Q: The target is a DUF2922 domain-containing protein from Staphylococcaceae, possibly just one domain of it.

Target sequence: MNKKLVVVFNTDADRRFTLNISNPADDLTEETLLQEAGRLIATNALAPTQGKPVSVYSAKIVEQNVTELI

Starting minibinder, 88 residues: SKEERKKKGREILKAAGKEAKNEEKKNGKKSGIKVLKDNFKLAVRATGVKLDDKEIEEIFNALLELFEKSGDWESLIEALLEVLEAMQ

In silico complex, binder last:
């Protein structure tokens, strides 16, 4: 089972920055996601070309099931 | 240059995966996490980014909370590399 957490941040330049996290915690909640994403924002350490993250725009878990026919 | 420093940071972090796996097998998961955290600090310092150890640990701990604790280190290392690249 392949799960990926896709966190999209709003930036201080009115743009979006996406962080991809493979194999996220099975019991991940909205509360934990927002708490930990908030800690990342609060460090003020991230400054991708899109601008510094200032808030969470969206967070999605994408799950992919692959069936190999060969 | 800044690009050379980031390259060194990435090299440190990529090498840390094997070290963390070996430490985990020898002394348990908690020891492996400490090895990876210590190497993340070294990687960030190699980049020249001006963060103190507390700030670096905060980033590491925040990311760690998002990962499945029973999984391998590669997924966490990929996220740490993505974050390292995003630092100024």
């Amino acid at each position: 089972m392949n799960k990926k957490l896709v966190v999209v941040f709003n930036t201080d330049a009115d743009r979006r920055f996406t962080l991809n996290i493979s194999n996220p915690a099975d019991d991940l909640t909205e509360e934990t996601l927002l708490q930990e994403a908030g800690r990342l924002i609060a460090t003020n350490a991230l400054a991708p070309t899109q601008g510094k993250p200032v808030s969470v725009y969206s967070a999605k878990i994408v799950e992919q099931n692959v069936t190999e026919l060969i | 240059s800044k690009e050379e420093r980031k390259k060194k940071g990435r090299e440190i972090l990529k090498a840390a995966g094997k070290e963390a796996k070996n430490e985990e097998k020898k002394n348990g998961k908690k020891s492996g996490i400490k090895v990876l955290k210590d190497n993340f600090k070294l990687a960030v310092r190699a980049t020249g980014v001006k963060l103190d150890d507390k700030e670096i640990e905060e980033i590491f701990n925040a990311l760690l909370e998002l990962f499945e604790k029973s999984g391998d280190w590669e997924s966490l290392i990929e996220a740490l590399l993505e974050v390292l690249e995003a630092m100024q």

How does this design sit on the target?

A: All structures and outcomes here are computed predictions, not experimental measurements. The binder's helix 3 lies against the target helix bearing E36, R39, L40 and T43, and the following loop forms a backbone hydrogen bond with target N23. Helix 4 runs along the target strand from F17 to S22 and reaches the target loop at L46 to P48.

Q: That is our baseline. What does the first trial, E58D/F67S/E82Q, do?

A: Predicted affinity increases, and this becomes the baseline. In helix 3, D58 touches target R39 without the former salt bridge. Loop residue S67 gives up phenylalanine's packing against target I21 and S22. In helix 4, Q82 keeps its hydrogen bond to the target's N20 backbone and adds packing there. No single swap can take the credit.

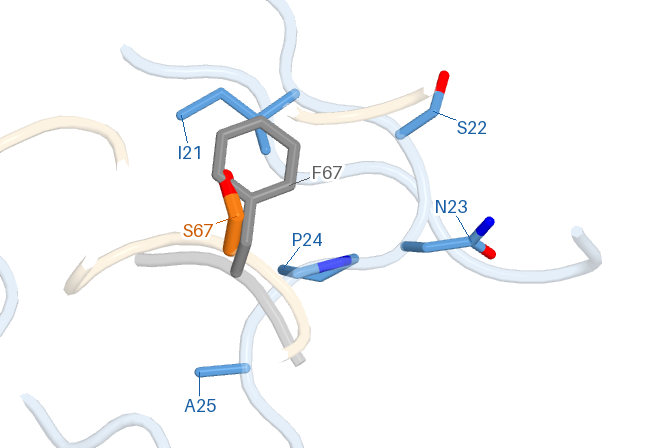
F67S, old side chain gray and new orange, with target I21 to A25 in blue. These views use one predicted model apiece and draw its polar contacts as dashes; only those that persist from model to model count as bonds in the text.

Q: What about K6L/K37R, in the binder's helices 1 and 2?

A: The pair is predicted to be neutral, so the baseline stays. Neither position holds a steady target contact before or after.

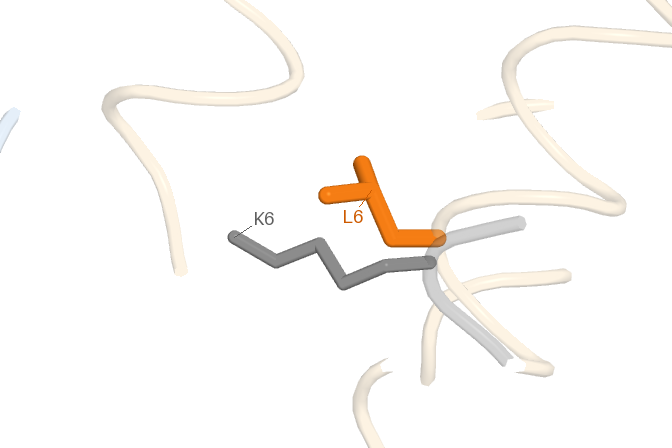
K6L, with no target residue near enough to draw.

Q: And I59T/A62S/Q82A?

A: Predicted affinity is about the same. In helix 3, T59 keeps target L40 but loses T43, while S62 adds hydrogen bonds to target E36 and R39. A82 lets go of target N20. Gains and losses may cancel.

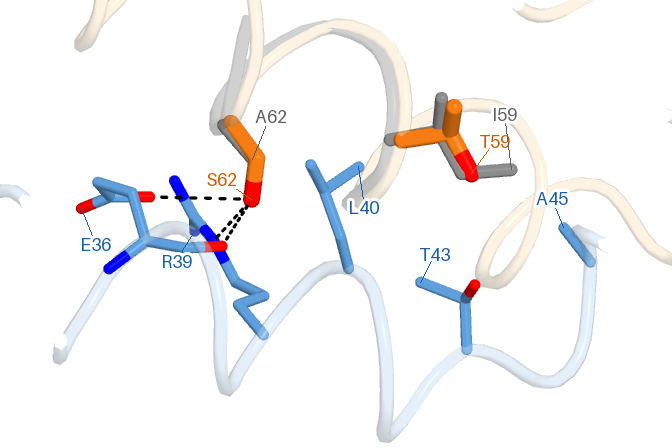
A62S and I59T near target E36, R39, L40 and T43.

Q: D58K/E74K reverses two charges. What follows?

A: Predicted affinity barely moves. K58 leaves target R39, as might be expected of two positive side chains, and position 74 in helix 4 stays off the interface. The contact at 58 seems dispensable.

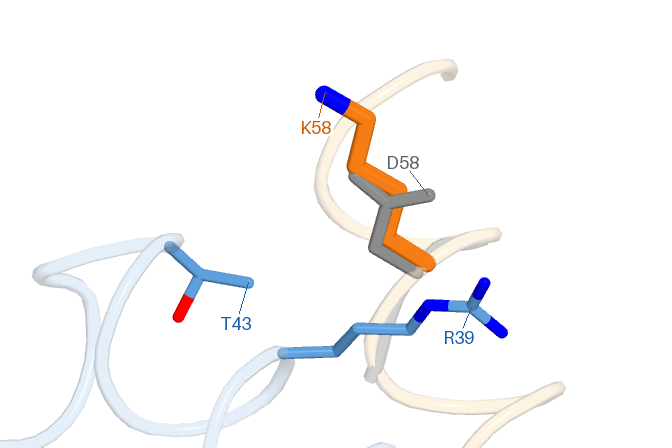
D58K beside target R39 and T43.

Q: How does E68F/Q88W fare?

A: Predicted affinity decreases sharply, and the swaps are dropped. Loop residue 68 loses both its packing and its backbone hydrogen bond with target N23. At the binder's tail, tryptophan only grazes target A47, where glutamine rests snugly. Either loss could be responsible.

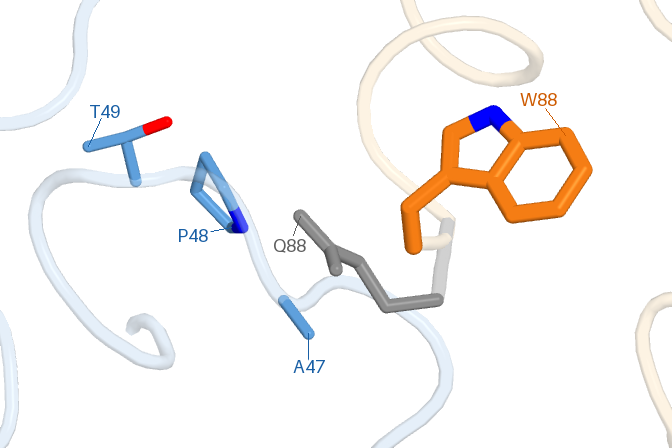
Q88W with target A47, P48 and T49.

Q: And K69Y/V83K/Q88R?

A: This is predicted to be strongly deleterious. K83 in helix 4 still meets target L46, but putting a charge against leucine is probably costly. R88 loses target A47, another possible cause, while loop position 69 has little contact to lose.

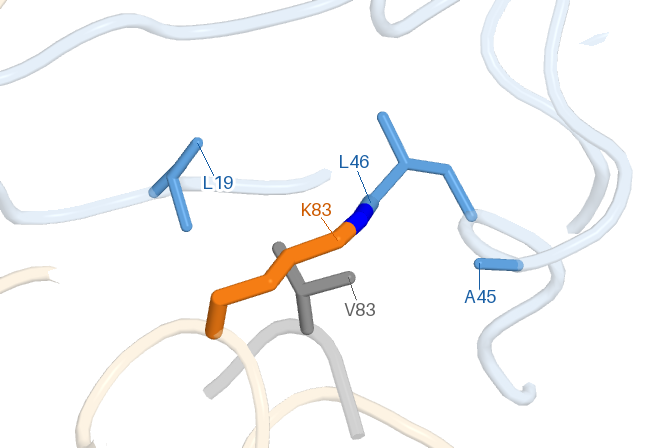
V83K with target L19, A45 and L46.

Q: What happens with K69L/A79F?

A: There is a large decrease in predicted affinity. L69 has no steady contact, while F79 in helix 4 presses against target L19 and I21, which alanine only brushes. Meanwhile binder D58 and A62 lose target R39, and binder L66 loses target L5. The ring may wedge the binder out of position, though its effect is not isolated.

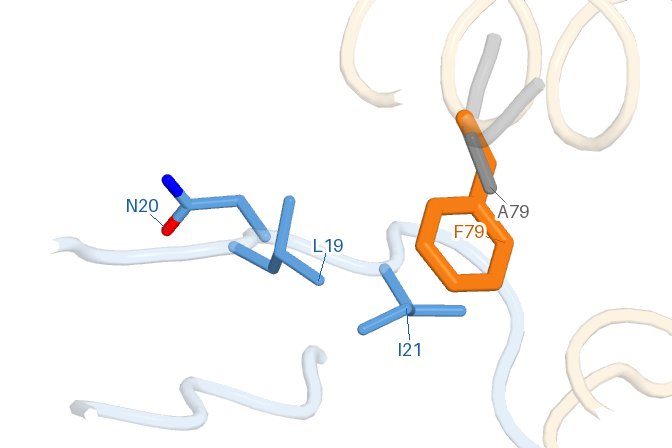
A79F beside target L19, N20 and I21.

Q: What does N61I/E68N do?

A: It is predicted to be beneficial and becomes the baseline. I61 in helix 3 leans on target R39, whereas asparagine only skims target E36. N68 preserves the contacts with target N23 and adds a hydrogen bond to target D26. A neutral amide plausibly suits that aspartate better than another acid does, but either swap may supply the gain.

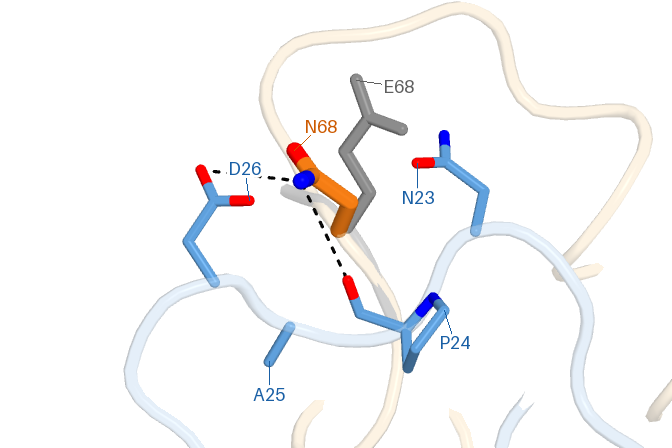
E68N with target N23 to D26.

Q: And I59V/S67Q?

A: Predicted affinity holds level. The smaller V59 retains target L40 and T43 but loses A45. Q67, like serine, only brushes the target from I21 to A25.

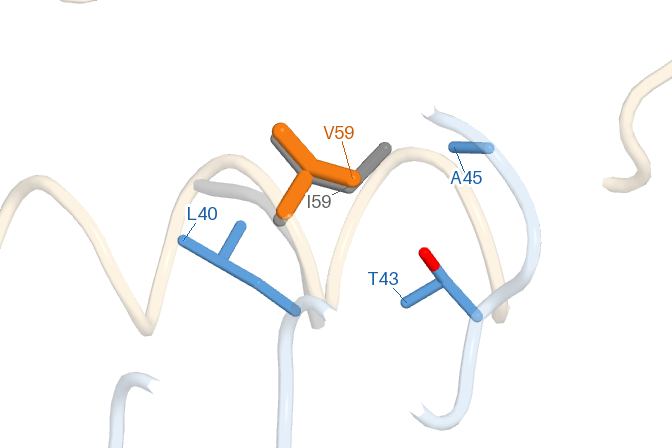
I59V near target L40, T43 and A45.

Q: How about S75M/A79P, both in helix 4?

A: Predicted affinity decreases. M75 trades serine's hydrogen bond to the target's S22 backbone for packing against target N23. P79 makes only glancing contacts, and proline may distort the helix because it lacks a backbone hydrogen bond donor.

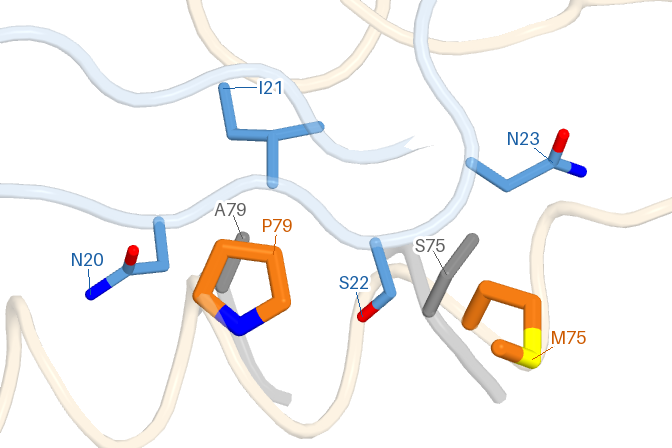
S75M and A79P along target N20 to N23.

Q: What comes of I61D/E65A/D72S?

A: The set is predicted to be neutral. D61 replaces packing against target R39 with a salt bridge, perhaps an even exchange. A65 in helix 3 still touches target E36, and loop position 72 has no steady contact either way.

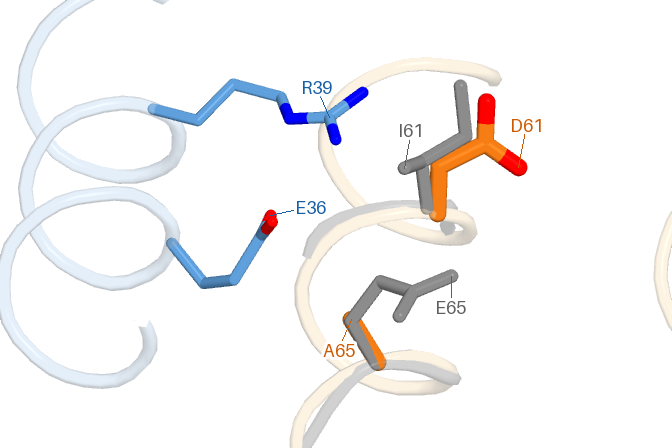
I61D and E65A with target E36 and R39.

Q: And I61D/E65A alone?

A: Again, predicted affinity is essentially unchanged. The same contacts form, so D72S appears unimportant. Adding a salt bridge and removing an acid beside target E36 sounds attractive, yet together they bring no predicted gain.

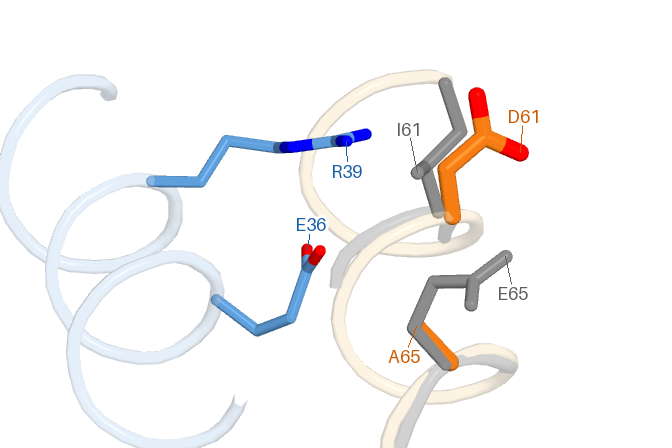
I61D and E65A beside target E36 and R39.

Q: What about A62Y/N68L?

A: This pair is predicted to be deleterious. Y62 shifts from target E36 toward T43, while binder D58 and I61 lose target R39 and binder I59 loses target L40. That suggests tyrosine is too bulky between the helices. L68 keeps target N23, but its side chain cannot hydrogen bond to target D26, which may also matter.

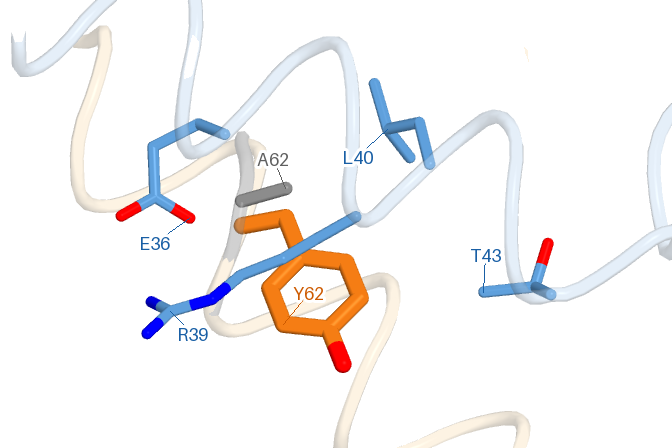
A62Y among target E36, R39, L40 and T43.

Q: How does I59P/E65D turn out?

A: Predicted affinity stays roughly where it is. P59 loosens contact with target L40, T43 and A45, and D65 brings its negative charge close to target E36. Both look unfavorable, so the contacts do not explain this tolerance.

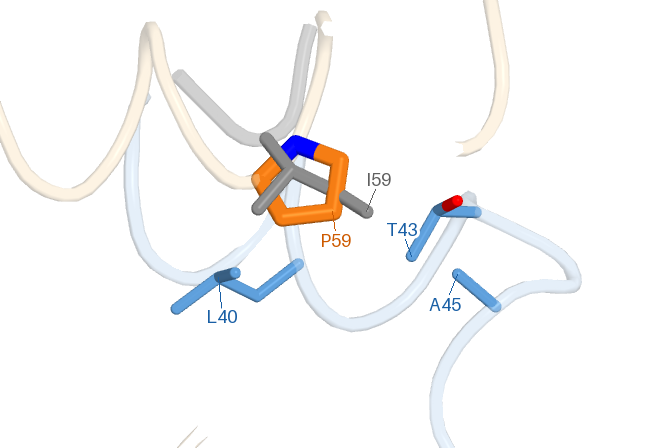
I59P with target L40, T43 and A45.

Q: And V83Y/Q88F?

A: Predicted affinity decreases steeply. Y83 keeps target L46, reaches target L40 and hydrogen bonds to target T43, while F88 retains only a faint touch on target A47 and P48. Crowding at 83 or the loosened tail may outweigh the added contacts.

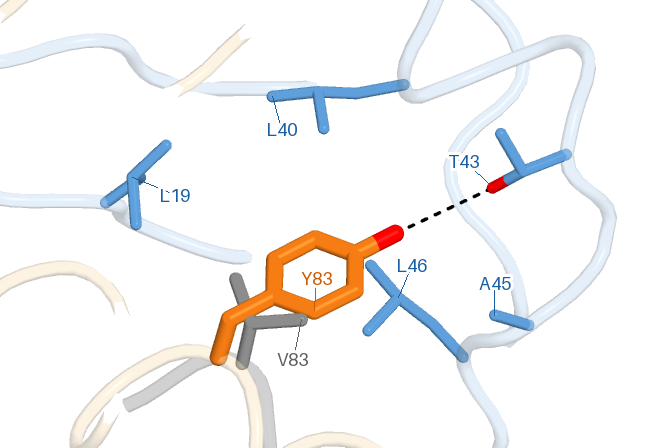
V83Y among target L19, L40, T43 and L46.

Q: What does Q82H/Q88L do?

A: It is predicted to be deleterious. H82 keeps target L19 but loses the packing and hydrogen bond at target N20, and L88 comes away from target A47. This trial alone cannot separate the two.

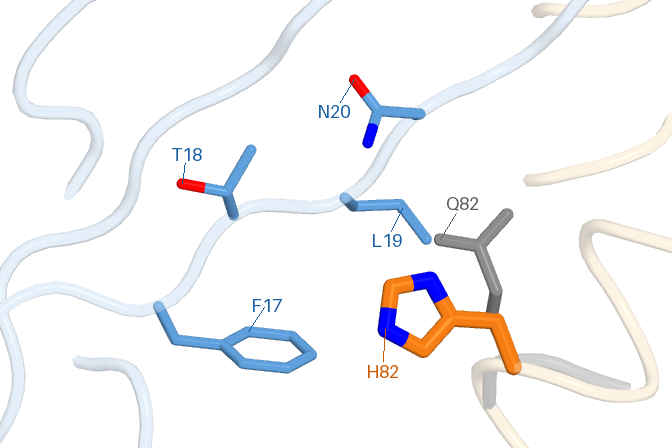
Q82H along target F17 to N20.

Q: What follows from D38K/T47S/G71K?

A: Predicted affinity remains much the same. Binder positions 38 and 47 in helix 2 and loop position 71 have no lasting contact with the target, with either the old or the new residues.

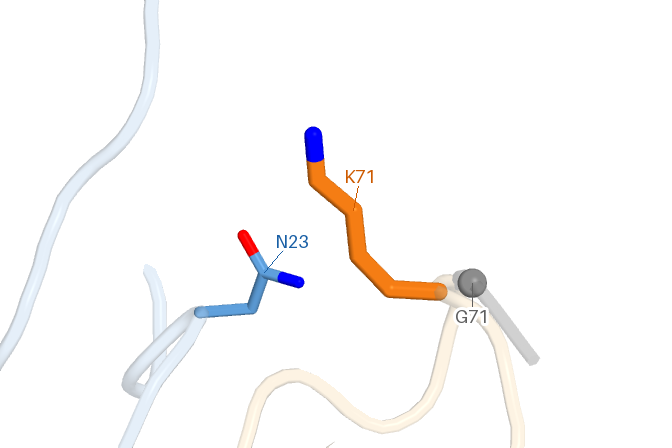
G71K near target N23.

Q: And E55A/Q82H?

A: This combination is predicted to be neutral. Position 55 in helix 3 only grazes target T43 either way, and H82 again loses target N20. Histidine therefore seems tolerated, pointing to Q88L as the likelier cause of the decrease with Q82H/Q88L.

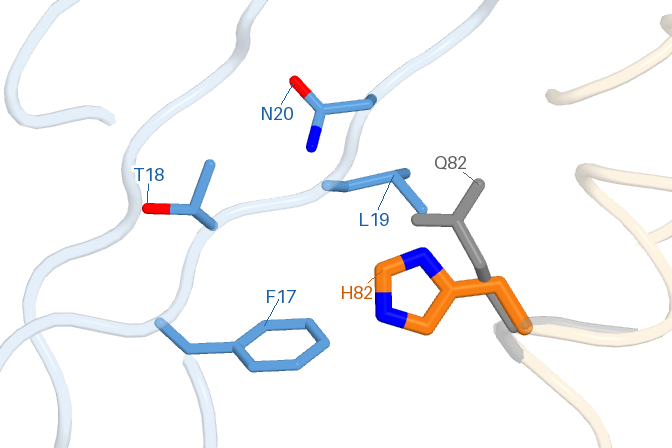
Q82H beside target F17, T18, L19 and N20.

Q: How about S75Y/M87I?

A: Predicted affinity increases, and both swaps join the baseline. Y75 gives up serine's hydrogen bond to the target's S22 backbone but lies against target M1, S22 and N23, a broader patch than methionine reaches. In the tail, I87 lightly touches target L46 as well as A45. The aromatic ring's added surface is a plausible source of the gain, though the two swaps are not separated.

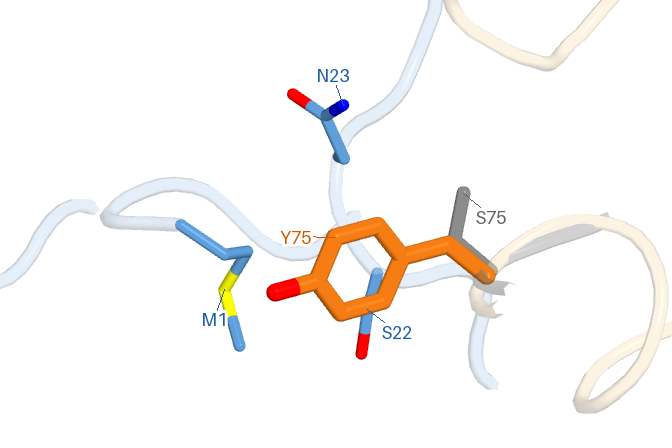
S75Y with target M1, S22 and N23.

Q: Which design is best overall?

A: This latest baseline, which carries E58D/N61I/F67S/E68N/S75Y/E82Q/M87I. Its predicted affinity is far higher than the starting design's, and its interface is modelled with confidence.

Final sequence: SKEERKKKGREILKAAGKEAKNEEKKNGKKSGIKVLKDNFKLAVRATGVKLDDKEIEDIFIALLELSNKSGDWEYLIEALLQVLEAIQ

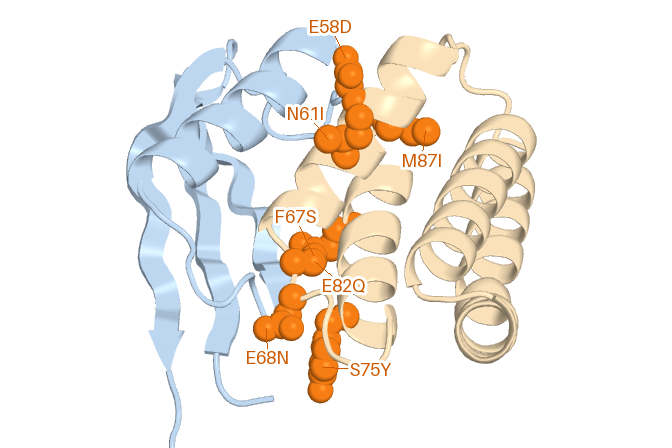
The whole final complex, target pale blue and binder pale orange, with side chains that differ from the start as orange spheres.

Q: So what does this target want from a binder?

A: The predictions favor a helix 3 that fits closely against the target helix. That means a small residue at binder position 62, alanine or serine, facing target E36, R39 and L40, with isoleucine or aspartate at 61 meeting target R39. Binder L66 sits among the target's hydrophobic L5, I21, L28 and L33 and looks like an anchor, although no swap tests it. Binder positions 58, 59 and 65 are forgiving.

In the following loop and helix 4, the favored designs have a polar residue at 67, asparagine at 68 to engage target N23 and D26, and tyrosine at 75 against target M1, S22 and N23. They keep alanine at 79, valine at 83 against target L46, and A86 and Q88 on target A47. Position 82 accepts glutamine, histidine or alanine.

The predictions argue against aromatic rings at binder positions 62, 68, 79 and 83, proline at 79, lysine at 83, and replacing K69 or Q88. Each of those warnings comes from combined swaps, so the blame is uncertain, but every trial that replaces Q88 loosens its hold on target A47 and lowers predicted affinity.